# Shaping an antibody interface against an L7Ae-family protein

The target is a ribosomal protein L7Ae/L30e/S12e/Gadd45 domain-containing protein from a Clostridiales bacterium.

Target sequence: MNDQKVKGMIGLAVRARQAAAGSDACRILIRSGECGVLLIDSGTADNTRKKAEEMCERTGTPRRILPEGLIEAATGKSNMILGIRKGSFAEQILKESMNEE

Starting antibody Fv, numbered sequentially along each chain: VH: DVQLQESGPSLVKPSQTLSLTCSVTGDSISNDAWSWIRKFPGNRLEYMGYVSDDGDTGYNPSLKSRISITRDTSKNQYYLDLNSVTTEDTATYYCANYGLDYWGQGTLVTVSA VL: DIVLTQSPATLSVTPGNSVSLSCRASQSIGTNLHWYQQKSHESPRLLIKYASTLASGIPSRFSGSGSGTDFTLSINSVETEDFGMYFCQQAYSMLLTFGGGTKLEIK

A model of the two together, with the target as the first chain:
């Protein structure tokens, strides 16, 4: 994963109003069918992460675990979970954040 | 309060390069991504392209390699260069942030012999 | 490349009447469609976000609807200050695009 490129794409998405920050906003975005990817900080508490992952699995929403602090660096906010609307922002973030472990 | 102001020539000859400056006040240009938009005499808007907060660019394919958007963080300015202009490039040019929340007043550029 | 097609190009209306403006996308963009107003001698102003959400400070006579490819901006009981240009804009793509615009003018 190229951290700087992913950070830059998240930053553009935020500036274009393509991002929903925090658990409540992300839940709304996912339930509307408009979420293209859910981004989760690797430092997120286990119960919060598990709830987010369960919601993604139930709805078929892609998800990515990102390096600790990357979402905060990109958004300037302390939210640990960020939803990106469907479109080229989400598609490029998925491509650039693919973890081929 | 973020404010944007376009500056540059109002008249450019065909085949020359149109160069415009956007001066930003009220925030650092490093804190956002920035756009150029133009409005043709028929009131059609065209999104020209952006420069991101890390310096990456994205350009409208219709402008191909004629367009360059750059920035100078020390002057808190960003720039438009449009090469090889024709009379069809006559328009009012706007600078704006990427989210299109803050717009300059616009500057009319006429391309004429 | 996402093309937004607005119709009609010009719409003449008597104040007090209601109108609807159309925007069609060349591909599905979900609800990722915003509406801008530009009055004479002014810069564009955001009216509607995400197809149907009113921007802050916008009168409730404005409303938006649609998803996918077909979108509508409605103005209930047009007022004289509403005359001007209306543009749809998509942010589904990182390269933003505008529709061709609809001019709303007094009949």
């Amino acid at each position: 994963m190229n951290d700087q490129k992913v950070k830059g794409m998240i930053g553009l998405a935020v500036r274009a109003r393509q991002a929903a920050a925090g658990s409540d906003a992300c839940r709304i975005l996912i339930r509307s069918g408009e979420c293209g990817v859910l981004l989760i900080d690797s430092g997120t508490a286990d119960n919060t992460r598990k709830k987010a992952e369960e919601m993604c699995e139930r709805t078929g929403t892609p998800r990515r675990i990102l390096p600790e602090g990357l979402i905060e660096a990109a958004t300037g906010k302390s939210n640990m979970i960020l939803g990106i609307r469907k479109g080229s922002f989400a598609e490029q973030i998925l491509k650039e954040s693919m973890n081929e472990e | 309060d973020v404010q944007l102001q376009e500056s540059g020539p109002s008249l450019v000859k065909p085949s020359q390069t149109l160069s415009l400056t956007c001066s930003v006040t009220g925030d650092s240009i490093s804190n956002d991504a920035w756009s150029w938009i133009r409005k043709f005499p028929g009131n059609r808007l065209e999104y020209m392209g952006y420069v991101s907060d890390d310096g990456d660019t994205g350009y409208n394919p219709s402008l191909k390699s004629r367009i360059s958007i750059t920035r100078d963080t020390s002057k808190n300015q960003y720039y438009l260069d449009l090469n090889s202009v024709t009379t069809e490039d006559t328009a009012t040019y706007y600078c704006a942030n990427y989210g299109l929340d803050y717009w300059g007043q616009g500057t009319l550029v006429t391309v004429s012999a | 490349d996402i093309v937004l097609t607005q119709s009609p190009a010009t719409l003449s209306v008597t104040p007090g009447n209601s109108v609807s403006l159309s925007c069609r996308a060349s591909q599905s963009i979900g609800t990722n469609l915003h509406w801008y107003q530009q009055k004479s001698h002014e810069s564009p102003r955001l009216l509607i976000k995400y197809a149907s959400t009113l921007a802050s400070g916008i009168p409730s006579r404005f409303s938006g609807s649609g998803s996918g490819t077909d979108f509508t901006l409605s103005i209930n009981s047009v007022e004289t200050e509403d005359f001007g240009m209306y543009f749809c804009q998509q942010a589904y793509s990182m390269l933003l695009t505008f529709g061709g615009g609809t001019k709303l003018e007094i009949k």

All structures and binding effects described here are computational predictions, untested by experiment.

## Light CDR1 and the target's polar surface

The first candidate changes heavy glycine 99 to proline and light asparagine 32 to lysine. The pair is computed to be strongly unfavorable. In the parent, the starting antibody, the heavy Gly99 backbone hydrogen-bonds to target Arg17 and light Asn32 to target Gln18. The candidate cannot be placed reliably, so any explanation is tentative: proline restricts the backbone, and lysine brings positive charge toward an already basic patch.

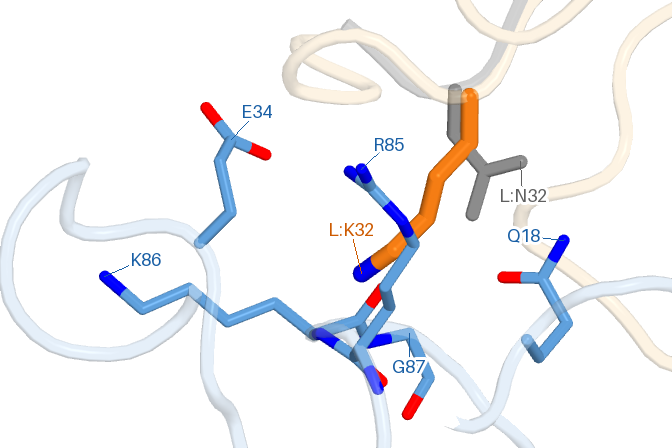
Light asparagine 32 to lysine, overlaid on the parent's pose near target Gln18, Glu34, Arg85 and Lys86, with the old side chain gray, the new one orange and target residues blue. Only one of the repeated predictions is pictured each time, with dashes for its possible hydrogen bonds; some don't hold up in repeat predictions, and the text doesn't count them.

Changing heavy asparagine 31 to aspartate and light asparagine 32 to leucine is also computed to be very unfavorable. Again, no dependable binding arrangement emerges. Aspartate could in principle keep heavy Asn31's backbone bond to target Arg15, whereas leucine has no polar group to offer target Gln18.

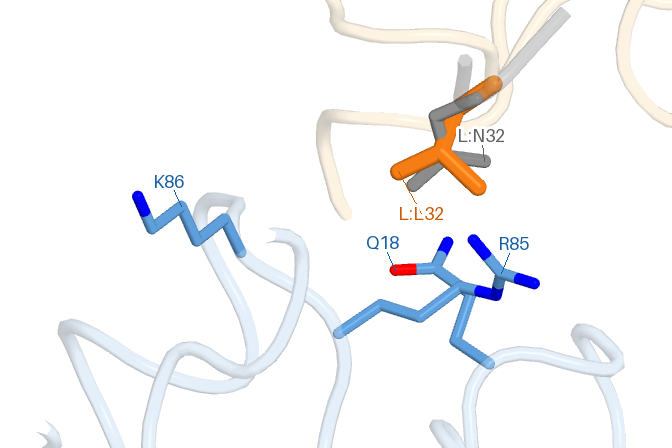
Light asparagine 32 to leucine, near target Gln18, Arg85 and Lys86.

The next candidate takes heavy asparagine 31 to tryptophan, light threonine 31 to arginine and light asparagine 32 to alanine, with a strongly unfavorable computed result. Heavy Trp31 retains the backbone bond to target Arg15. Light Thr31 hydrogen-bonds to both Glu34 and Arg85 of the target; arginine forms a salt bridge with the first but may repel the second. Light Ala32 gives up the bond to target Gln18, and light Tyr50 loses its hold on target Arg17.

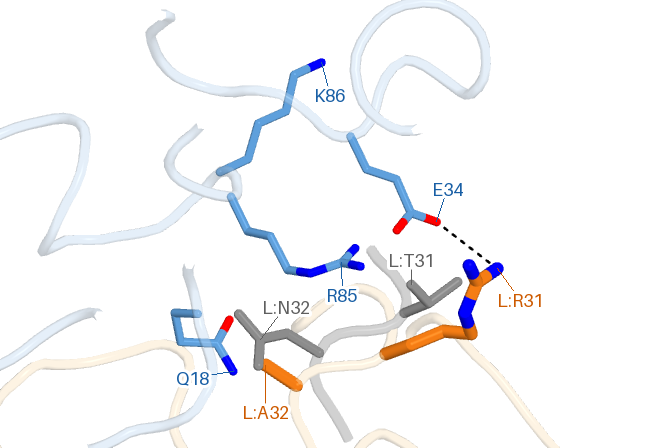
Light threonine 31 to arginine and asparagine 32 to alanine, near target Gln18, Glu34, Arg85 and Lys86.

Swapping heavy aspartate 54 to serine and light threonine 31 to isoleucine is computed to be unfavorable. Heavy position 54 only skims target Gln4 and Gly8 either way. Light Ile31 rests against target Arg85 but loses the hydrogen bonds to it and to Glu34, the likelier source of the penalty.

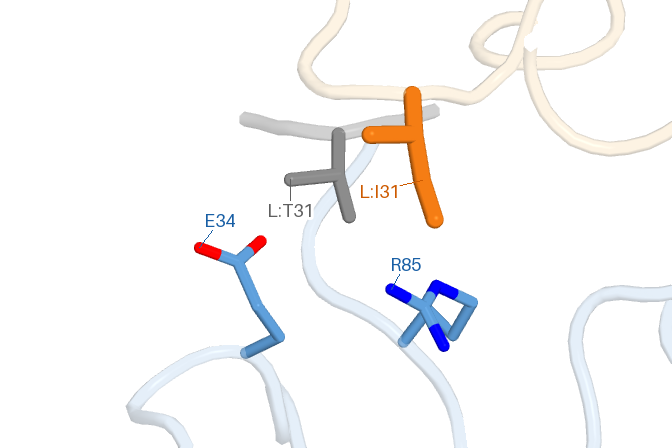
Light threonine 31 to isoleucine, beside target Glu34 and Arg85.

Heavy aspartate 53 to glutamate, light threonine 31 to isoleucine and light asparagine 32 to glycine together give an unfavorable prediction. Heavy Glu53 preserves the salt bridge to target Arg15, while the light swaps remove hydrogen bonds to target Glu34, Arg85 and Gln18. This part of light CDR1 appears to need polar groups.

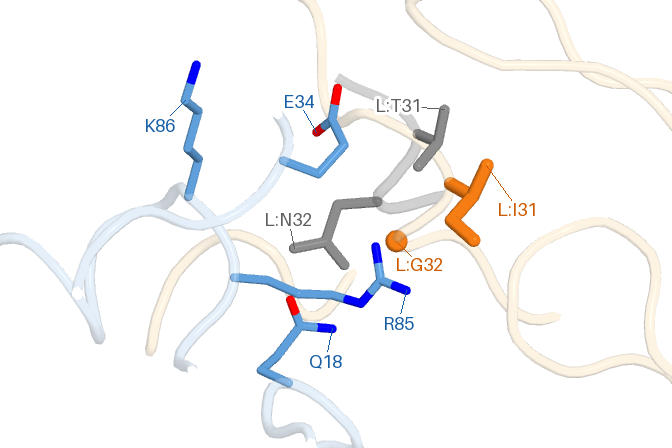
Light threonine 31 to isoleucine and asparagine 32 to glycine, near target Gln18, Glu34, Arg85 and Lys86.

## The loops around the target helices

A candidate with heavy tyrosine 98 to isoleucine and light threonine 31 to serine is computed to be favorable. Heavy Ile98 covers target Leu12, Arg15 and Ala16 as tyrosine does, though it no longer reaches Phe89. Light Ser31 keeps the bonds to target Glu34 and Arg85 and adds a side-chain bond to Glu34. That polar fit may outweigh the loss of heavy Asp32's salt bridge to target Arg15 and of hydrogen bonds to Arg17, but neither swap is tested alone. Both pass into the new parent.

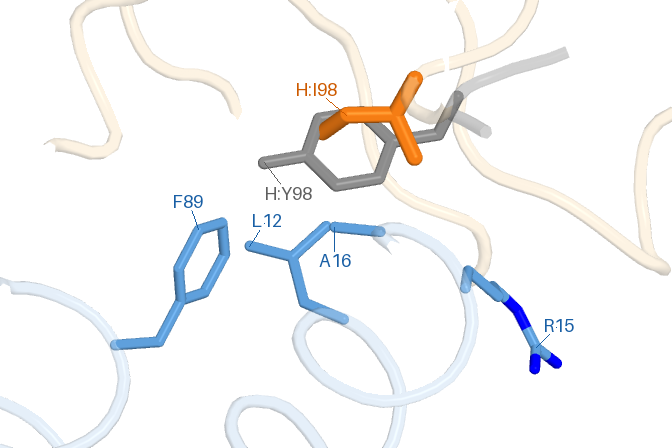
Heavy tyrosine 98 to isoleucine, among target Leu12, Arg15, Ala16 and Phe89.

On this parent, changing heavy tyrosine 50 to phenylalanine, serine 52 to aspartate and aspartate 101 to glutamate is computed to be unfavorable. Heavy Phe50 still meets target Leu12, and heavy Glu101 keeps the salt bridge to target Arg17. The contacts reveal no clear cause, although heavy Asp52 puts a charge near the nonpolar target Leu12.

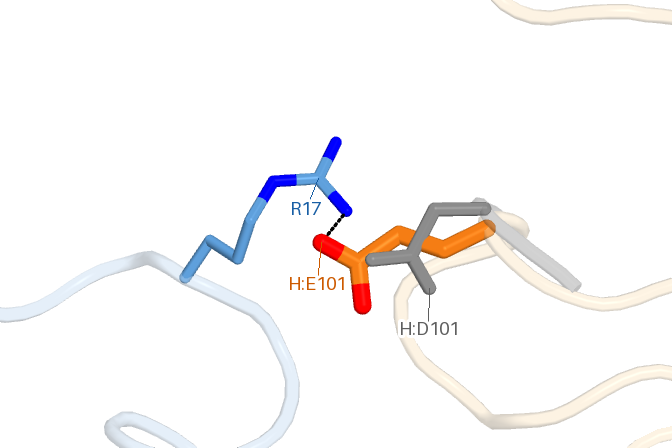
Heavy aspartate 101 to glutamate, beside target Arg17.

The prediction is essentially unchanged for heavy isoleucine 98 to leucine, light serine 52 to asparagine and light tyrosine 92 to phenylalanine. Heavy Leu98 covers the same helical patch, and light position 52 has no lasting contact. Light Phe92 still lies along target Lys86 and Gly87 and bonds backbone to backbone with Ser88, suggesting that the tyrosine hydroxyl is dispensable. The parent stays.

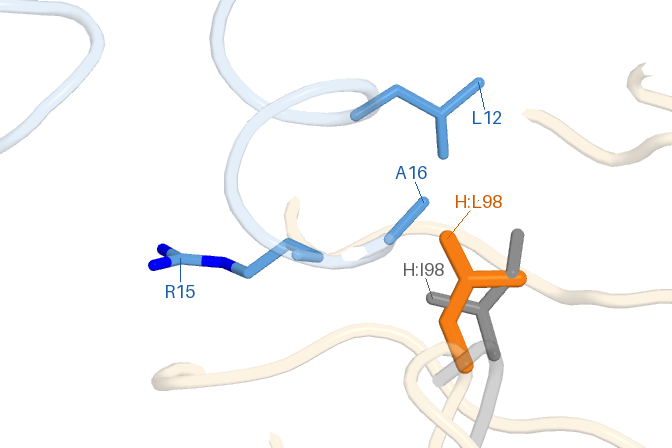
Heavy isoleucine 98 to leucine, against target Leu12, Arg15 and Ala16.

Taking heavy aspartate 32 to glutamate and light methionine 94 to histidine is computed to be unfavorable. Heavy Glu32 makes fuller contact with target Arg15, without a salt bridge. Light His94 adds hydrogen bonds to target Ser88 and Gln92 but loses methionine's contact with Met9. A flexible, nonpolar side chain may suit this site beside target Phe89 better than a polar ring.

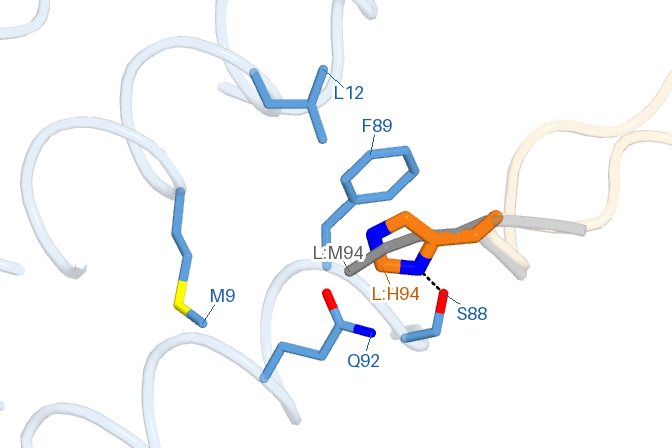
Light methionine 94 to histidine, among target Met9, Leu12, Ser88, Phe89 and Gln92.

Heavy aspartate 32 to alanine with heavy aspartate 53 to asparagine is computed to be neutral. Heavy position 32 remains at the fringe of target Arg15, and heavy Asn53 stays against that arginine without the salt bridge. The bridge seems expendable here, though a new bond from light Tyr50 to target Gln18 may compensate. Neither swap is kept.

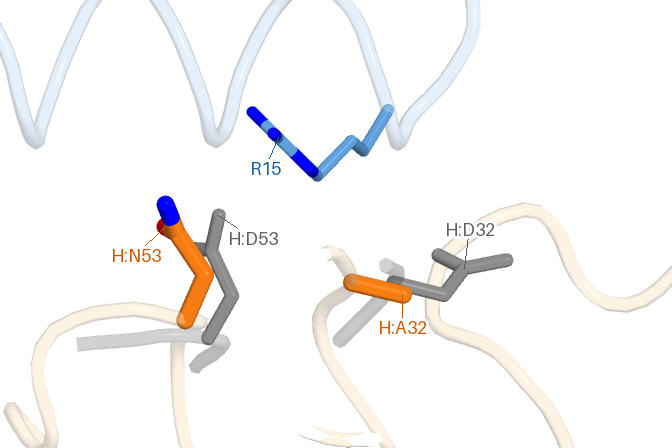
Heavy aspartate 53 to asparagine and aspartate 32 to alanine, around target Arg15.

With heavy alanine 33 to leucine and light serine 31 to aspartate, the computed effect is unfavorable. Heavy Leu33 makes fuller contact with target Leu12 and Arg15, but heavy Asp53 loses Arg15, perhaps through crowding. Light Asp31 trades serine's hydrogen bonds for a salt bridge to target Arg85 and a like-charge encounter with Glu34. This mirrors arginine at the same position: either charge finds both a partner and an opponent.

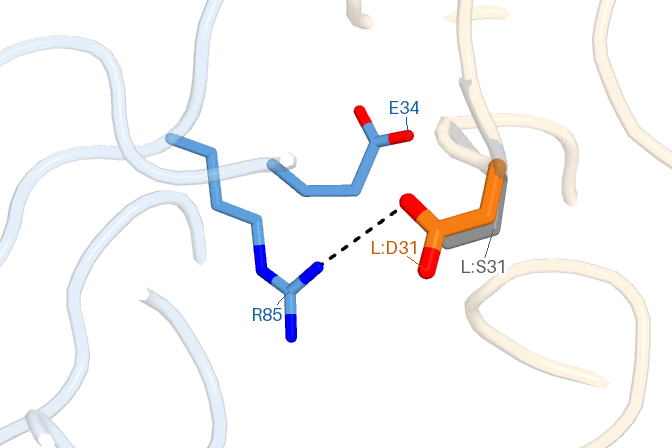
Light serine 31 to aspartate, beside target Glu34 and Arg85.

## Along the target loops

Changing heavy glycine 99 to alanine and light alanine 91 to asparagine is computed to be favorable. Both original residues only brush the target. Heavy Ala99 now sits against target Arg17, and the light Asn91 backbone hydrogen-bonds to target Gln18. These modest enlargements probably tighten the fit around the loop, and the candidate becomes the parent.

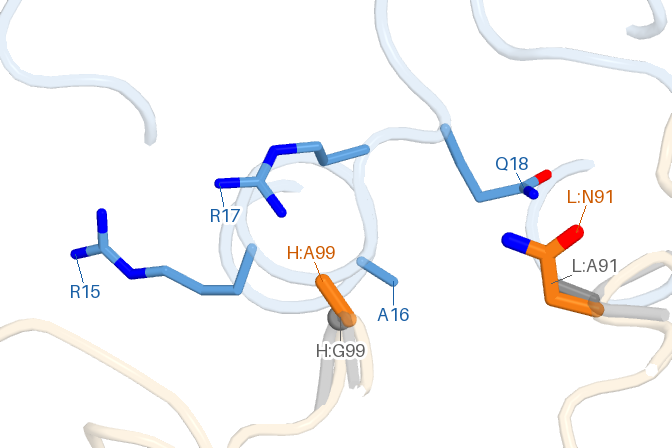
Light alanine 91 to asparagine and heavy glycine 99 to alanine, near target Arg15, Ala16, Arg17 and Gln18.

The following candidate combines heavy tyrosine 50 to tryptophan, heavy aspartate 101 to glutamate and light glycine 30 to tyrosine. Its computed effect is favorable. Heavy Trp50 maintains contact with target Leu12, and heavy Glu101 the salt bridge to target Arg17. Where glycine hardly reaches, light Tyr30 lays a ring against target Glu34 and Lys86, although light Ser31 loses its bond to target Arg85. The added surface is a plausible source of the gain, but the swaps share the credit and all enter the parent.

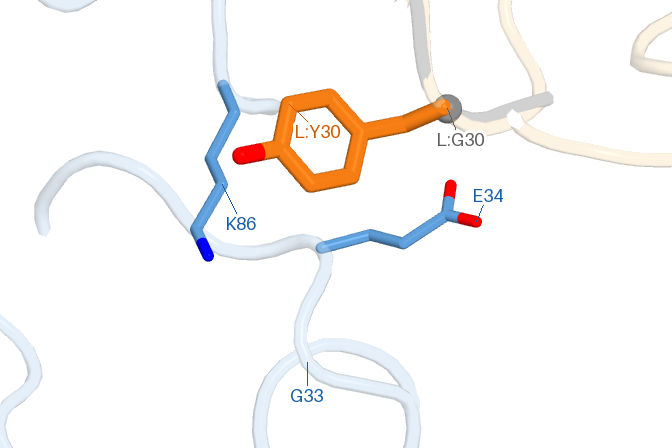
Light glycine 30 to tyrosine, near target Gly33, Glu34 and Lys86.

## The CDR3 loops and their neighbors

Heavy tryptophan 50 to methionine, heavy isoleucine 98 to valine and light tyrosine 92 to glutamate are together computed to be strongly unfavorable. The smaller heavy residues reach the same target residues, perhaps less snugly. Light Glu92 gains hydrogen bonds to target Ser88 but loses contact with Lys86 and approaches the like charge of Glu91. Light Met94 also disengages from target Ser88, so the new bonds come with a disturbed light CDR3 interface.

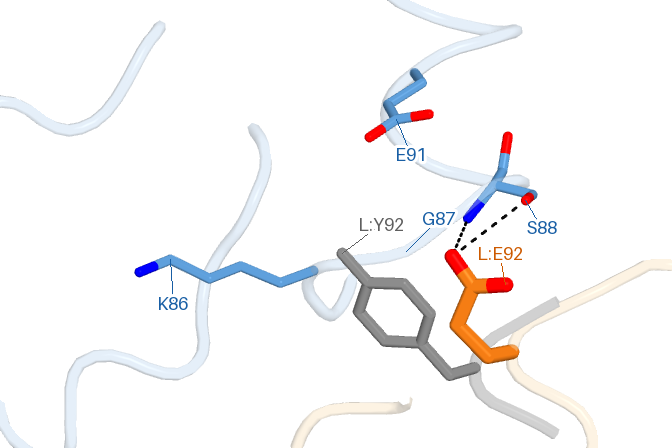
Light tyrosine 92 to glutamate, near target Lys86, Gly87, Ser88 and Glu91.

Swapping heavy asparagine 31 to aspartate and heavy isoleucine 98 to phenylalanine makes little computed difference, and the parent stands. Heavy Asp31 keeps the backbone bond to target Arg15, while heavy Phe98 extends the nonpolar contact to target Phe89 without a net gain. Aspartate's tolerance here suggests that light Leu32 is the greater liability in their earlier pairing.

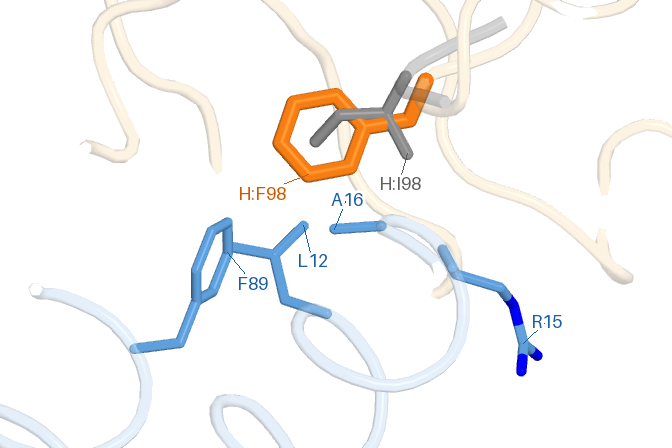
Heavy isoleucine 98 to phenylalanine, among target Leu12, Arg15, Ala16 and Phe89.

For heavy alanine 33 to aspartate, heavy asparagine 97 to glutamine and light tyrosine 30 to lysine, the prediction is very unfavorable. Heavy Asp33 gains a salt bridge to target Arg15 and heavy Gln97 bonds to that arginine's backbone, but heavy Asn31 loses its own bond there. Light Lys30 abandons target Glu34 and sits by the like-charged Lys86. This repulsion, and a charge against target Leu12 from heavy Asp33, may both contribute.

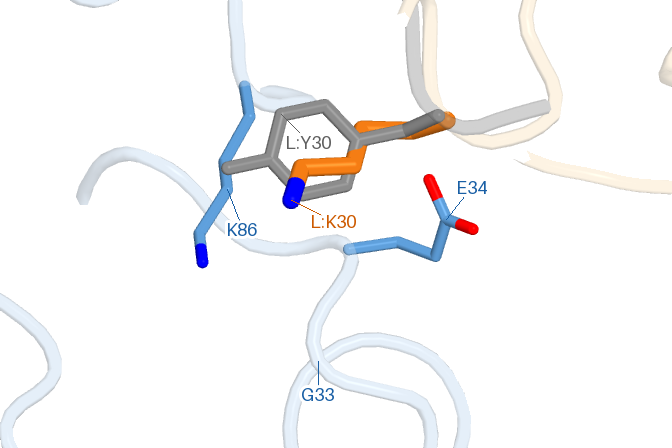
Light tyrosine 30 to lysine, near target Gly33, Glu34 and Lys86.

Changing heavy aspartate 53 to asparagine and heavy alanine 99 to methionine is computed to be strongly unfavorable. Heavy Asn53 gives up the salt bridge to target Arg15, and heavy Met99 touches target Ala16 as well as Arg17. Since the asparagine appears in a neutral candidate on an earlier parent, methionine is the likelier cause, possibly being too bulky for this site.

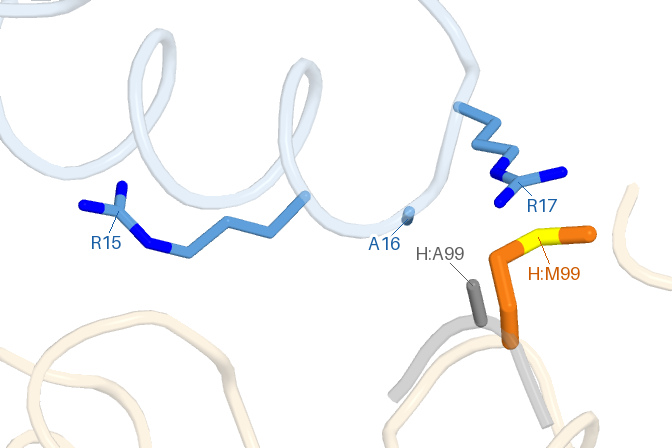
Heavy alanine 99 to methionine, against target Arg15, Ala16 and Arg17.

Heavy asparagine 31 to glutamine with heavy isoleucine 98 to leucine is computed to be about neutral. Heavy Gln31 retains the bond to target Arg15, as expected of a backbone interaction, and heavy Leu98 again covers target Leu12, Arg15 and Ala16. The parent is retained.

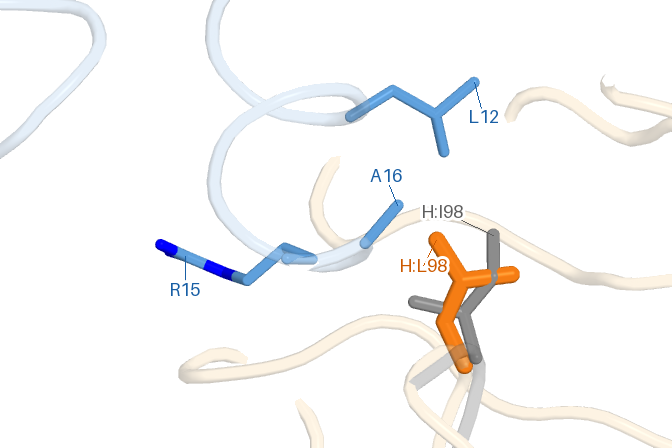
Heavy isoleucine 98 to leucine, beside target Leu12, Arg15 and Ala16.

## The assembled interface

The best design carries heavy Trp50, Ile98, Ala99 and Glu101 with light Tyr30, Ser31 and Asn91. It is computed to be far more favorable than the starting antibody, with a confidently modeled interface.

Final sequence: VH: DVQLQESGPSLVKPSQTLSLTCSVTGDSISNDAWSWIRKFPGNRLEYMGWVSDDGDTGYNPSLKSRISITRDTSKNQYYLDLNSVTTEDTATYYCANIALEYWGQGTLVTVSA VL: DIVLTQSPATLSVTPGNSVSLSCRASQSIYSNLHWYQQKSHESPRLLIKYASTLASGIPSRFSGSGSGTDFTLSINSVETEDFGMYFCQQNYSMLLTFGGGTKLEIK

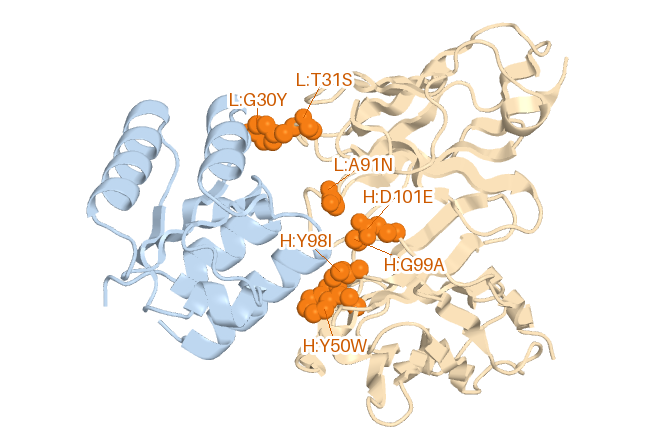
The final complex, with the target pale blue, the antibody pale orange and the side chains that differ from the start as orange spheres.

Over target Leu12, Arg15 and Ala16, the predictions favor nonpolar cover: tryptophan at heavy 50 and isoleucine, leucine or phenylalanine at heavy 98. Heavy 31 binds target Arg15 through its backbone and tolerates several polar side chains, while heavy Asp53 supplies a salt bridge that may be optional. Target Arg17 is best met by a small alanine at heavy 99, an acid at heavy 101 and light Tyr50.

On the light chain, the predictions favor tyrosine at 30 against target Glu34 and Lys86, a small hydroxyl side chain at 31, and asparagines at 32 and 91 near target Gln18. An aromatic ring at light 92 and methionine at light 94 cover the target from Lys86 to Gln92, with backbone bonds to Ser88.

Because the swaps come in groups, the cautions are inferences. The predictions argue against either charge or isoleucine at light 31, replacing light Asn32, lysine at light 30, glutamate at light 92, histidine at light 94, enlarging heavy Ala33, and proline or methionine at heavy 99. A new salt bridge or hydrogen bond is a poor trade when it brings like charges together or displaces a neighbor's contact.